Researcher: What is the target, and where does the binder sit?

Modeller: It is an L,D-TPase catalytic domain-containing protein from Alphaproteobacteria. The site is mostly loops, with parts of a helix and strands, and mixes lysines with hydrophobic side chains. All structures and binding effects here are computed estimates, untested by experiment.

Researcher: The target sequence is: MDVVVSRSGIGKIGNFRFKCCLGRRGVAYEKSEGDHKTPIGTFPLRYIMYRKDRIKKPKTNLSVYTIKKNHGCCDNPNGTNYNKIYIKKGTIDKESLWRKDFLYNIIIVIGYNDQPIQKGKGSAIFIHLSTKKYNPTKGCIGLHLKDMKKLLSYNLRNIKII

The starting binder, a 72-residue minibinder and our first template, is: MSEEIEDQIAFMKDVQDTEEVRRLAELYEQGKAQEIKELAKELLASGPADEDAEGEIKFALKRIIEIIEEEQ

Backbone model:
């Protein structure tokens, strides 16, 4: 099943509807790195990562991996690991998936700009947890934990962002 | 007081909406940081009612205490 997310901050799959937040500057047909926009289009949902030290393994049809302290996602368009989740070699932590807050306790990796990766078209687009007030993101999609758990109960395939 | 404390309390409500979690929310609205820390420590010592929620609640309570201690 595909999840549909509107620029107005409403997600839908089957009969389930949920509130979500998106990029601070809205949506884009042609996203670029650092534009704070959520990409419009249909993308596969690749897999899930989660904090094994904080939560039980999520129950889902998607492949599930653990977040490690040394996991990063490169957002430098000139980097060899651009838009890849990779093992950091002790560099600056602003690419880290290992956060102090709960926002990345569960992430769903969206297959945006990943086959093939185009330099500068945007990176690290996830579905993750939101703050209580749905504070805007840098381009990711955020939702509350209860809604994330219910979303993961579906047989997930793609996200369509409109 | 940090908005992350409010966010962690809301996260706990999503995990398990208990009277104790609602009490934390009331204390947050009242700006009573020391009382939040004391209640969070008490809840850590007694453990969550639901074993399935233990890791999520324990993390949130520990993070709340950490934030308050950093602000002191």
């Amino acid at each position: 099943m595909d999840v549909v997310v509107s620029r107005s901050g409403i997600g839908k799959i089957g009969n389930f509807r949920f509130k979500c937040c998106l990029g601070r500057r809205g949506v884009a047909y042609e996203k670029s790195e650092g534009d704070h926009k959520t990409p419009i289009g249909t993308f596969p949902l690749r897999y899930i990562m989660y904090r094994k030290d904080r939560i039980k393994k999520p129950k889902t049809n998607l492949s599930v991996y653990t977040i490690k302290k040394n996991h990063g996602c490169c957002d430098n368009p000139n980097g060899t690991n651009y838009n890849k989740i990779y093992i950091k070699k002790g560099t600056i932590d602003k690419e880290s998936l290992w956060r102090k807050d709960f926002l990345y306790n569960i992430i769903i990796v969206i297959g945006y700009n990943d086959q093939p990766i185009q330099k500068g078209k945007g990176s690290a687009i996830f579905i993750h947890l939101s703050t209580k007030k749905y504070n805007p993101t840098k381009g990711c999609i955020g939702l509350h934990l209860k809604d994330m758990k219910k979303l993961l109960s579906y047989n997930l395939r793609n996200i369509k962002i409109i | 007081m940090s908005e992350e404390i409010e966010d962690q309390i809301a996260f706990m409500k999503d995990v398990q909406d208990t009277e104790e979690v609602r009490r934390l929310a009331e204390l947050y609205e009242q700006g009573k940081a020391q009382e939040i820390k004391e209640l969070a420590k008490e809840l850590l010592a007694s453990g969550p009612a639901d074993e399935d929620a233990e890791g999520e609640i324990k993390f949130a309570l520990k993070r709340i205490i950490e934030i308050i201690e950093e602000e002191q």

What happens with E3G and V15L together? Binder Glu3 has no steady target contact, and Val15 only grazes target Leu145.

Modeller: The pair is predicted to be harmful, and no reliable pose emerges. Glycine may loosen the first helix, or leucine may crowd the interface, but their effects cannot be separated.

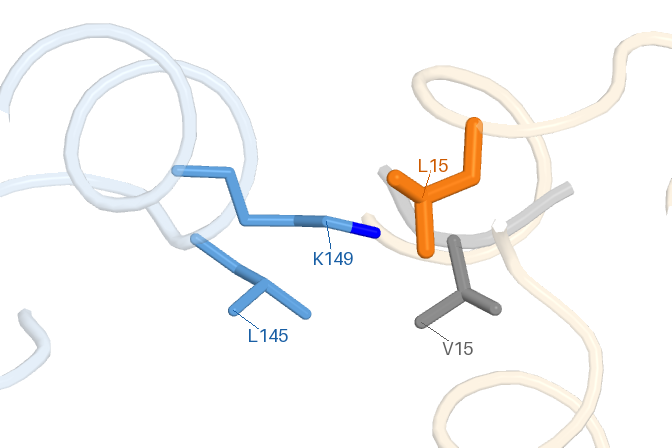
V15L near Leu145 and Lys149, with the old side chain gray, the new one orange and target residues blue. Only one of the repeated predictions is pictured each time, with dashes for its possible hydrogen bonds; the text counts only contacts that most of the models share.

Researcher: What about F59L? Binder Phe59, in helix 4, lies against target Arg54 and Phe102.

Modeller: The modelled interface deteriorates sharply, leaving no trustworthy pose. Leucine is hydrophobic too, but probably cannot replace a flat ring's fit against an arginine and another aromatic.

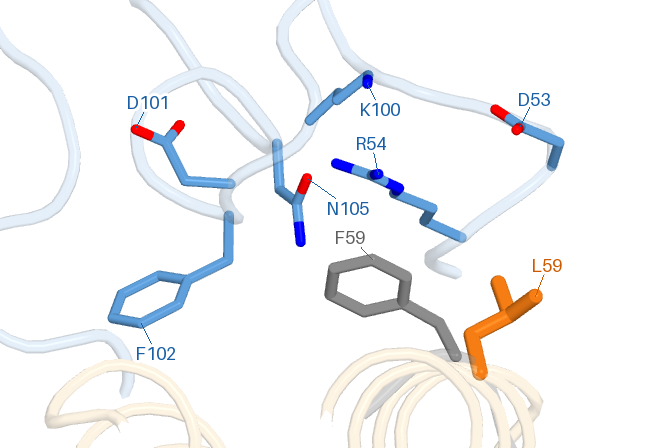
F59L with target Asp53, Arg54, Lys100, Asp101, Phe102 and Asn105.

Researcher: And G55D, where the binder's glycine just brushes target Arg54?

Modeller: It is predicted to diminish binding greatly, and the placement becomes uncertain. Aspartate might seem to suit an arginine, but there may be little room here, and target Asp53 could repel it.

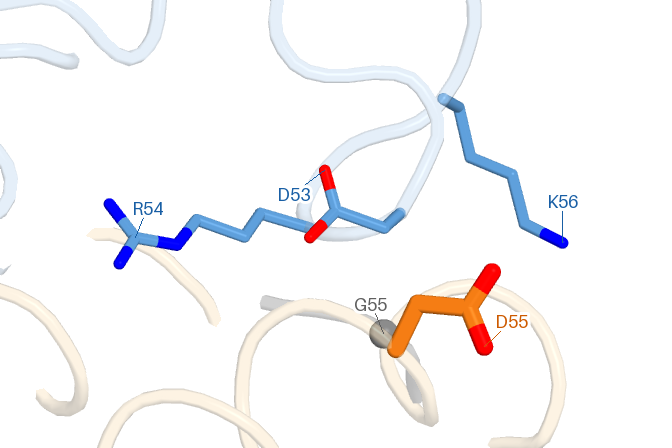
G55D beside target Asp53, Arg54 and Lys56.

Researcher: How does E3N fare? Binder Glu3 has no lasting partner on the target.

Modeller: It is predicted to be very harmful, with no dependable pose. The contacts do not explain this. Glutamate may offer distant attraction to target lysines, or support the helix better than asparagine.

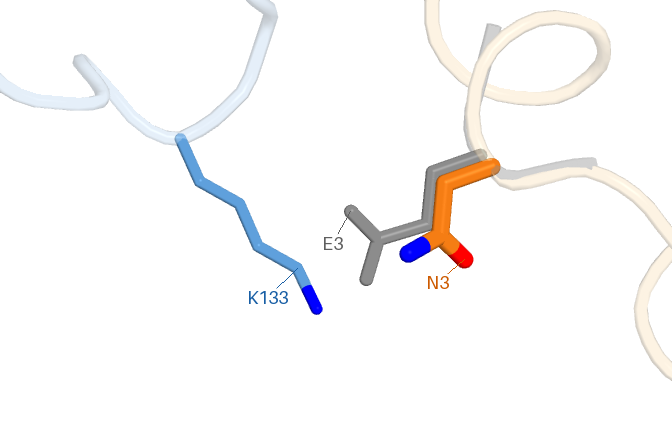
E3N near target Lys133.

Researcher: Binder Asp14 rests on target Leu145 and Lys146 and hydrogen-bonds to the Leu145 backbone. What does D14A do?

Modeller: It is predicted to be harmless, though the template stays unchanged. Alanine scarcely reaches target Lys146. Binder Glu56 loses its salt bridge to target Lys149, and binder Phe59 leaves target Phe102. Binder Glu66 gains a bridge to target Lys100, while binder Glu4 and Arg63 approach like charges. The rearrangement may offset the losses.

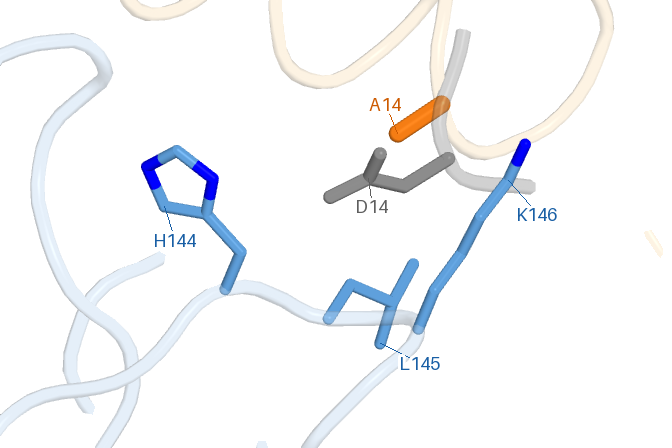
D14A with target His144, Leu145 and Lys146.

Researcher: What of E6R? Binder Glu6 lies along target Lys132 and forms a salt bridge with it.

Modeller: A large loss of binding is predicted, and the binder finds no clear position. Reversing the charge presumably turns attraction into repulsion.

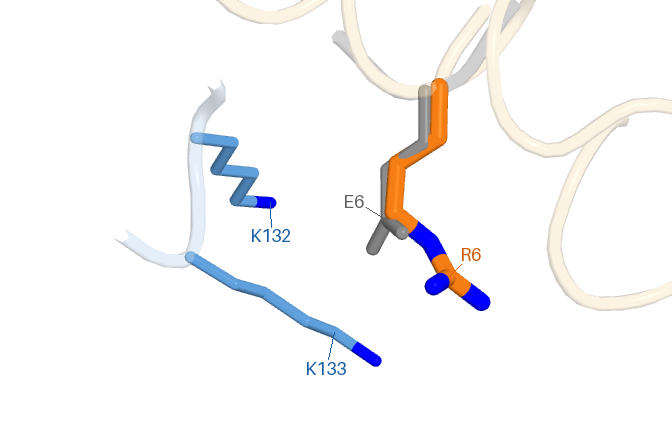
E6R facing target Lys132 and Lys133.

Researcher: Binder Asp52 touches target Lys56 and makes a salt bridge there. And with D52E?

Modeller: The modelled interface neither improves nor deteriorates, so Asp52 stays. Glutamate makes only glancing contact with the lysine, suggesting that this bridge's exact geometry matters little.

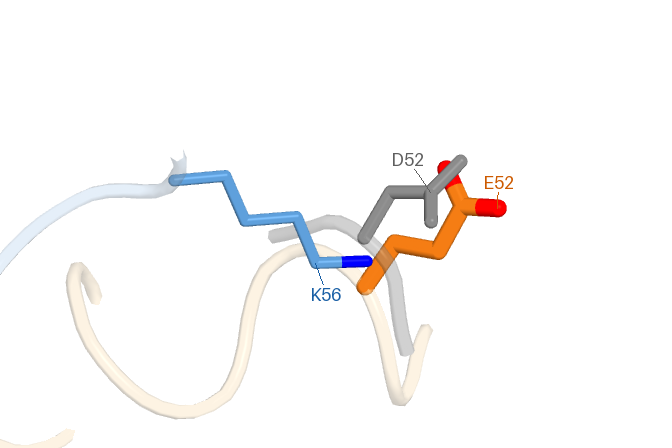
D52E next to target Lys56.

Researcher: What does F59V do to the binder position that meets target Arg54 and Phe102?

Modeller: It is predicted to diminish binding severely, without a credible pose. Valine is smaller still than leucine and less suited to a helix. Both results point to a need for the ring's size or shape.

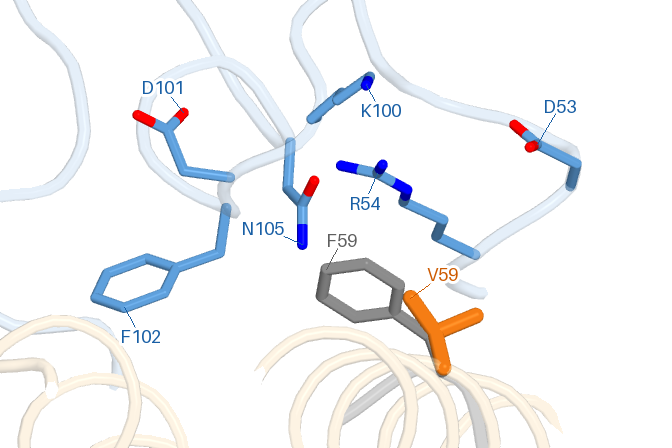
F59V laid onto the earlier design's pose, with target Asp53, Arg54, Lys100, Asp101, Phe102 and Asn105.

Researcher: Binder Phe11 sits against target Phe102 and Leu145. How about F11L?

Modeller: This mutation is predicted to be harmless, but is not carried forward. Leucine keeps both contacts, so an aromatic ring seems unnecessary here.

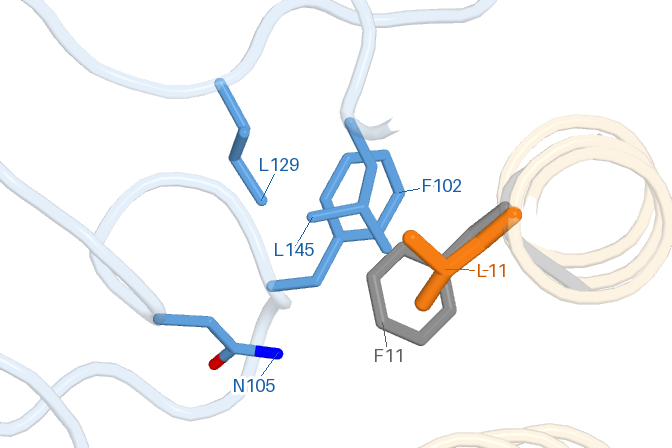
F11L among target Phe102, Asn105, Leu129 and Leu145.

Researcher: And D7V? Binder Asp7 nestles against target Phe102 and Thr131 and hydrogen-bonds to the backbone of target Lys132.

Modeller: The modelled interface deteriorates badly, and no pose is convincing. Valine's side chain cannot accept a hydrogen bond, so it probably leaves that backbone without a partner.

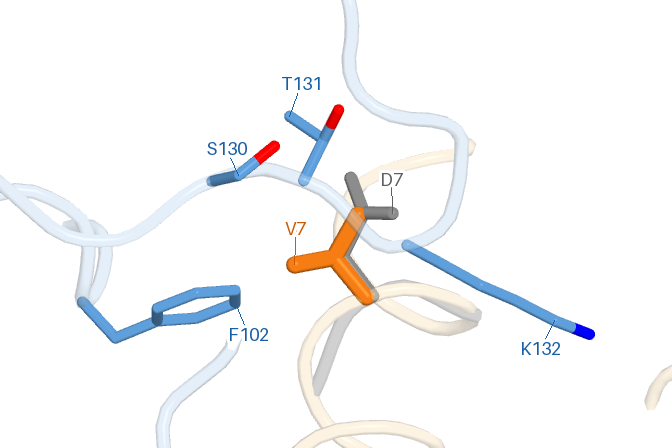
D7V laid onto the earlier design's pose, with target Phe102, Ser130, Thr131 and Lys132.

Researcher: Suppose D7E comes with E56D. Besides Asp7's contacts, this involves binder Glu56, which touches target Ile55, bridges to Lys149 and shares a backbone-to-backbone hydrogen bond with Arg54.

Modeller: Together they are predicted to be very harmful, and the pose is unresolved. Both charges survive, so side-chain length is a plausible cause, though either mutation could be responsible.

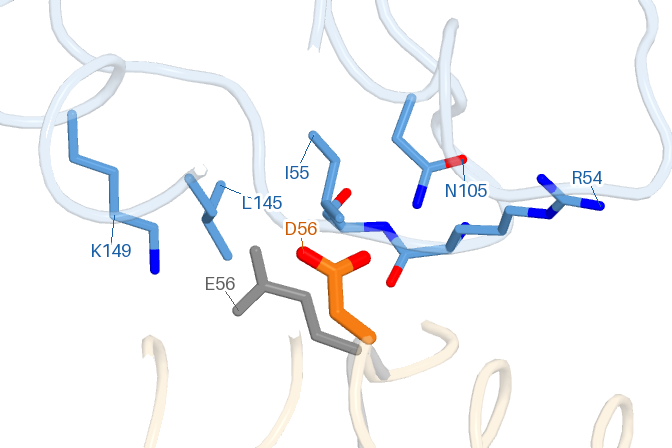
E56D laid onto the earlier design's pose, with target Arg54, Ile55, Asn105, Leu145 and Lys149.

Researcher: What about E3Y with E6V? Of these binder glutamates, only Glu6 has a steady partner, target Lys132.

Modeller: Predicted binding falls steeply, with no settled pose. Valine cannot form the salt bridge, and two negative charges disappear near target lysines. Other replacements at each position are also predicted to be harmful, so neither takes the blame alone.

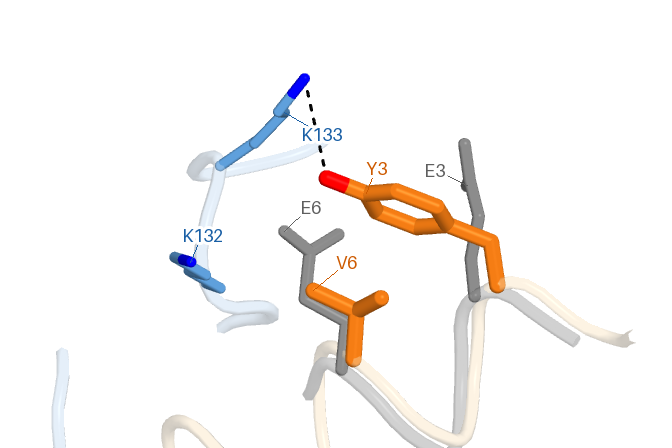
E6V and E3Y with target Lys132 and Lys133.

Researcher: How does F11Q fare, replacing the binder ring that touches target Phe102 and Leu145?

Modeller: It is predicted to boost binding, and this mutant becomes the template. Glutamine retains both contacts, so they do not explain the gain. Perhaps its slender chain packs adequately while its amide suits partly polar surroundings better than phenylalanine or leucine.

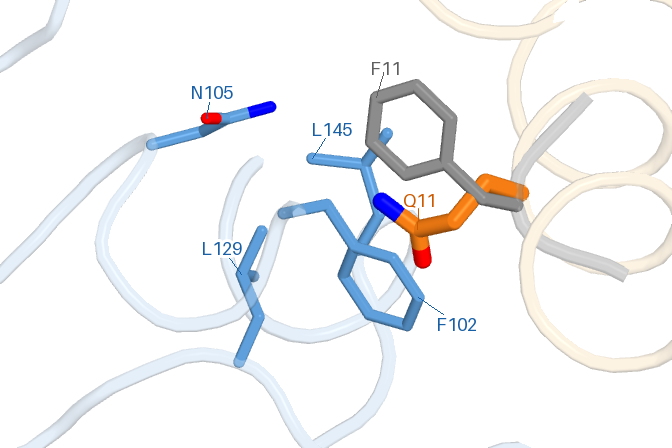
F11Q among target Phe102, Asn105, Leu129 and Leu145.

Researcher: On that template, what do E6R and D7E do? The original binder residues hold target Lys132 by its side chain and backbone, respectively.

Modeller: The modelled interface deteriorates greatly, and the binder cannot be placed reliably. E6R alone is predicted to be very harmful on the earlier template, so this says little about D7E.

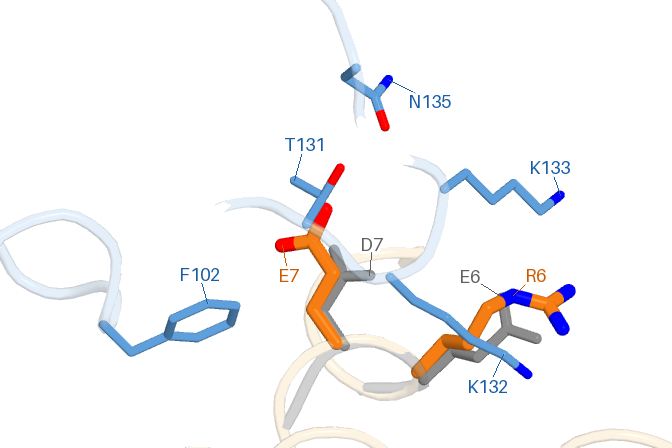
D7E and E6R laid onto the earlier design's pose, with target Phe102, Thr131, Lys132, Lys133 and Asn135.

Researcher: Binder Gln8 leans on target Phe102. What comes of Q8L?

Modeller: It is predicted to diminish binding. Leucine still touches the ring, but binder Glu56 loses its backbone hydrogen bond to target Arg54 and now meets target Leu145. The binder may shift in a way that costs more than the added hydrophobicity returns.

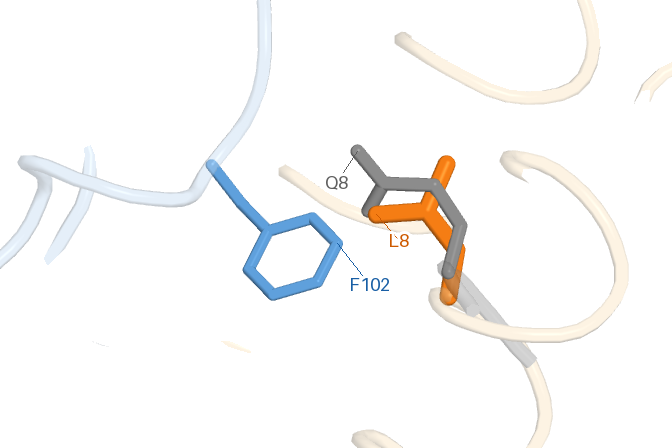
Q8L beside target Phe102.

Researcher: And A45E? Binder Ala45, in helix 3, has no regular contact with the target.

Modeller: It is predicted to be harmless, and the template keeps alanine. Glutamate finds no steady partner either, probably being too remote to matter.

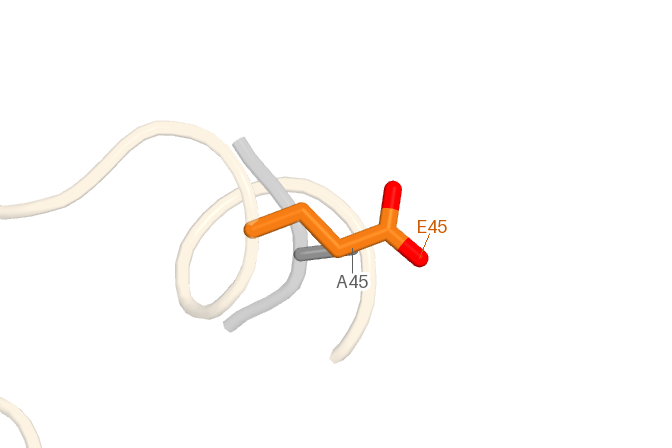
A45E, with no target residue close enough to draw.

Researcher: What happens with E56Y and I57V? Binder Glu56 engages target Arg54, Ile55 and Lys149, while binder Ile57 has no consistent contact.

Modeller: The modelled interface improves, and both mutations join the template. Tyr56 gives up the salt bridge and backbone hydrogen bond but covers target Ile55, Ile106 and Leu145. Binder Phe59 also gains contact with target Asp101, while Val57 remains without a partner. Filling that hydrophobic patch is a likely reason, although neither mutation appears alone.

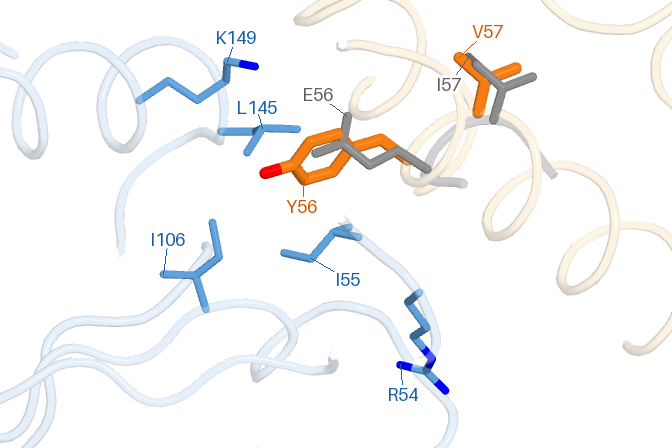
E56Y and I57V with target Arg54, Ile55, Ile106, Leu145 and Lys149.

Researcher: What about K13E? Binder Lys13, in helix 1, makes no lasting target contact.

Modeller: It is predicted to be helpful and enters the template. Glu13 has no steady contact either. Swapping a positive charge for a negative one may improve long-range attraction to the lysine-rich site, although A45E suggests that added negative charge does not help everywhere.

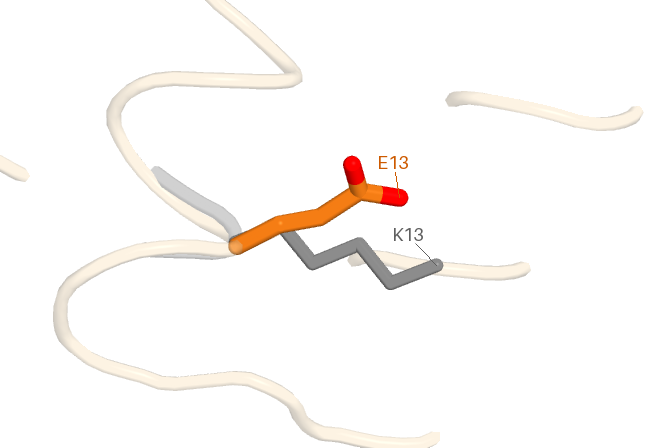
K13E, with no target residue near enough to be shown.

Researcher: Which design is best overall?

Modeller: The one carrying F11Q, K13E, E56Y and I57V. It is predicted to bind far better than the start, with a confidently modelled interface.

Its sequence is: MSEEIEDQIAQMEDVQDTEEVRRLAELYEQGKAQEIKELAKELLASGPADEDAEGYVKFALKRIIEIIEEEQ

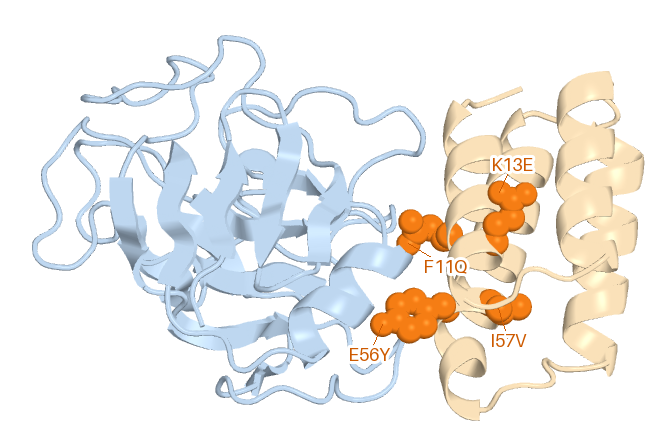
The final complex, with the target pale blue, the binder pale orange and side chains that differ from the start as orange spheres.

Researcher: So what does this target want from a binder?

Modeller: The predictions favor acidic residues and close packing along helices 1 and 4. On helix 1, they favor Glu6 pairing with target Lys132, Asp7 bonding to that lysine's backbone, and glutamines at 8 and 11 against target Phe102. Glutamates at 3 and 13 are preferred despite lacking steady contacts.

On helix 4, they favor Phe59 against target Arg54 and Phe102, and glycine at 55. Tyr56, seen only alongside Val57, suits the patch of target Ile55, Ile106 and Leu145. Binder Glu51 and Asp52 end up pairing with target Lys56, but position 52 accepts either acid, and positions 14 and 45 also look tolerant.

They argue against arginine at binder position 6, valine at 7, leucine at 8, aspartate at 55 and smaller aliphatic side chains at 59.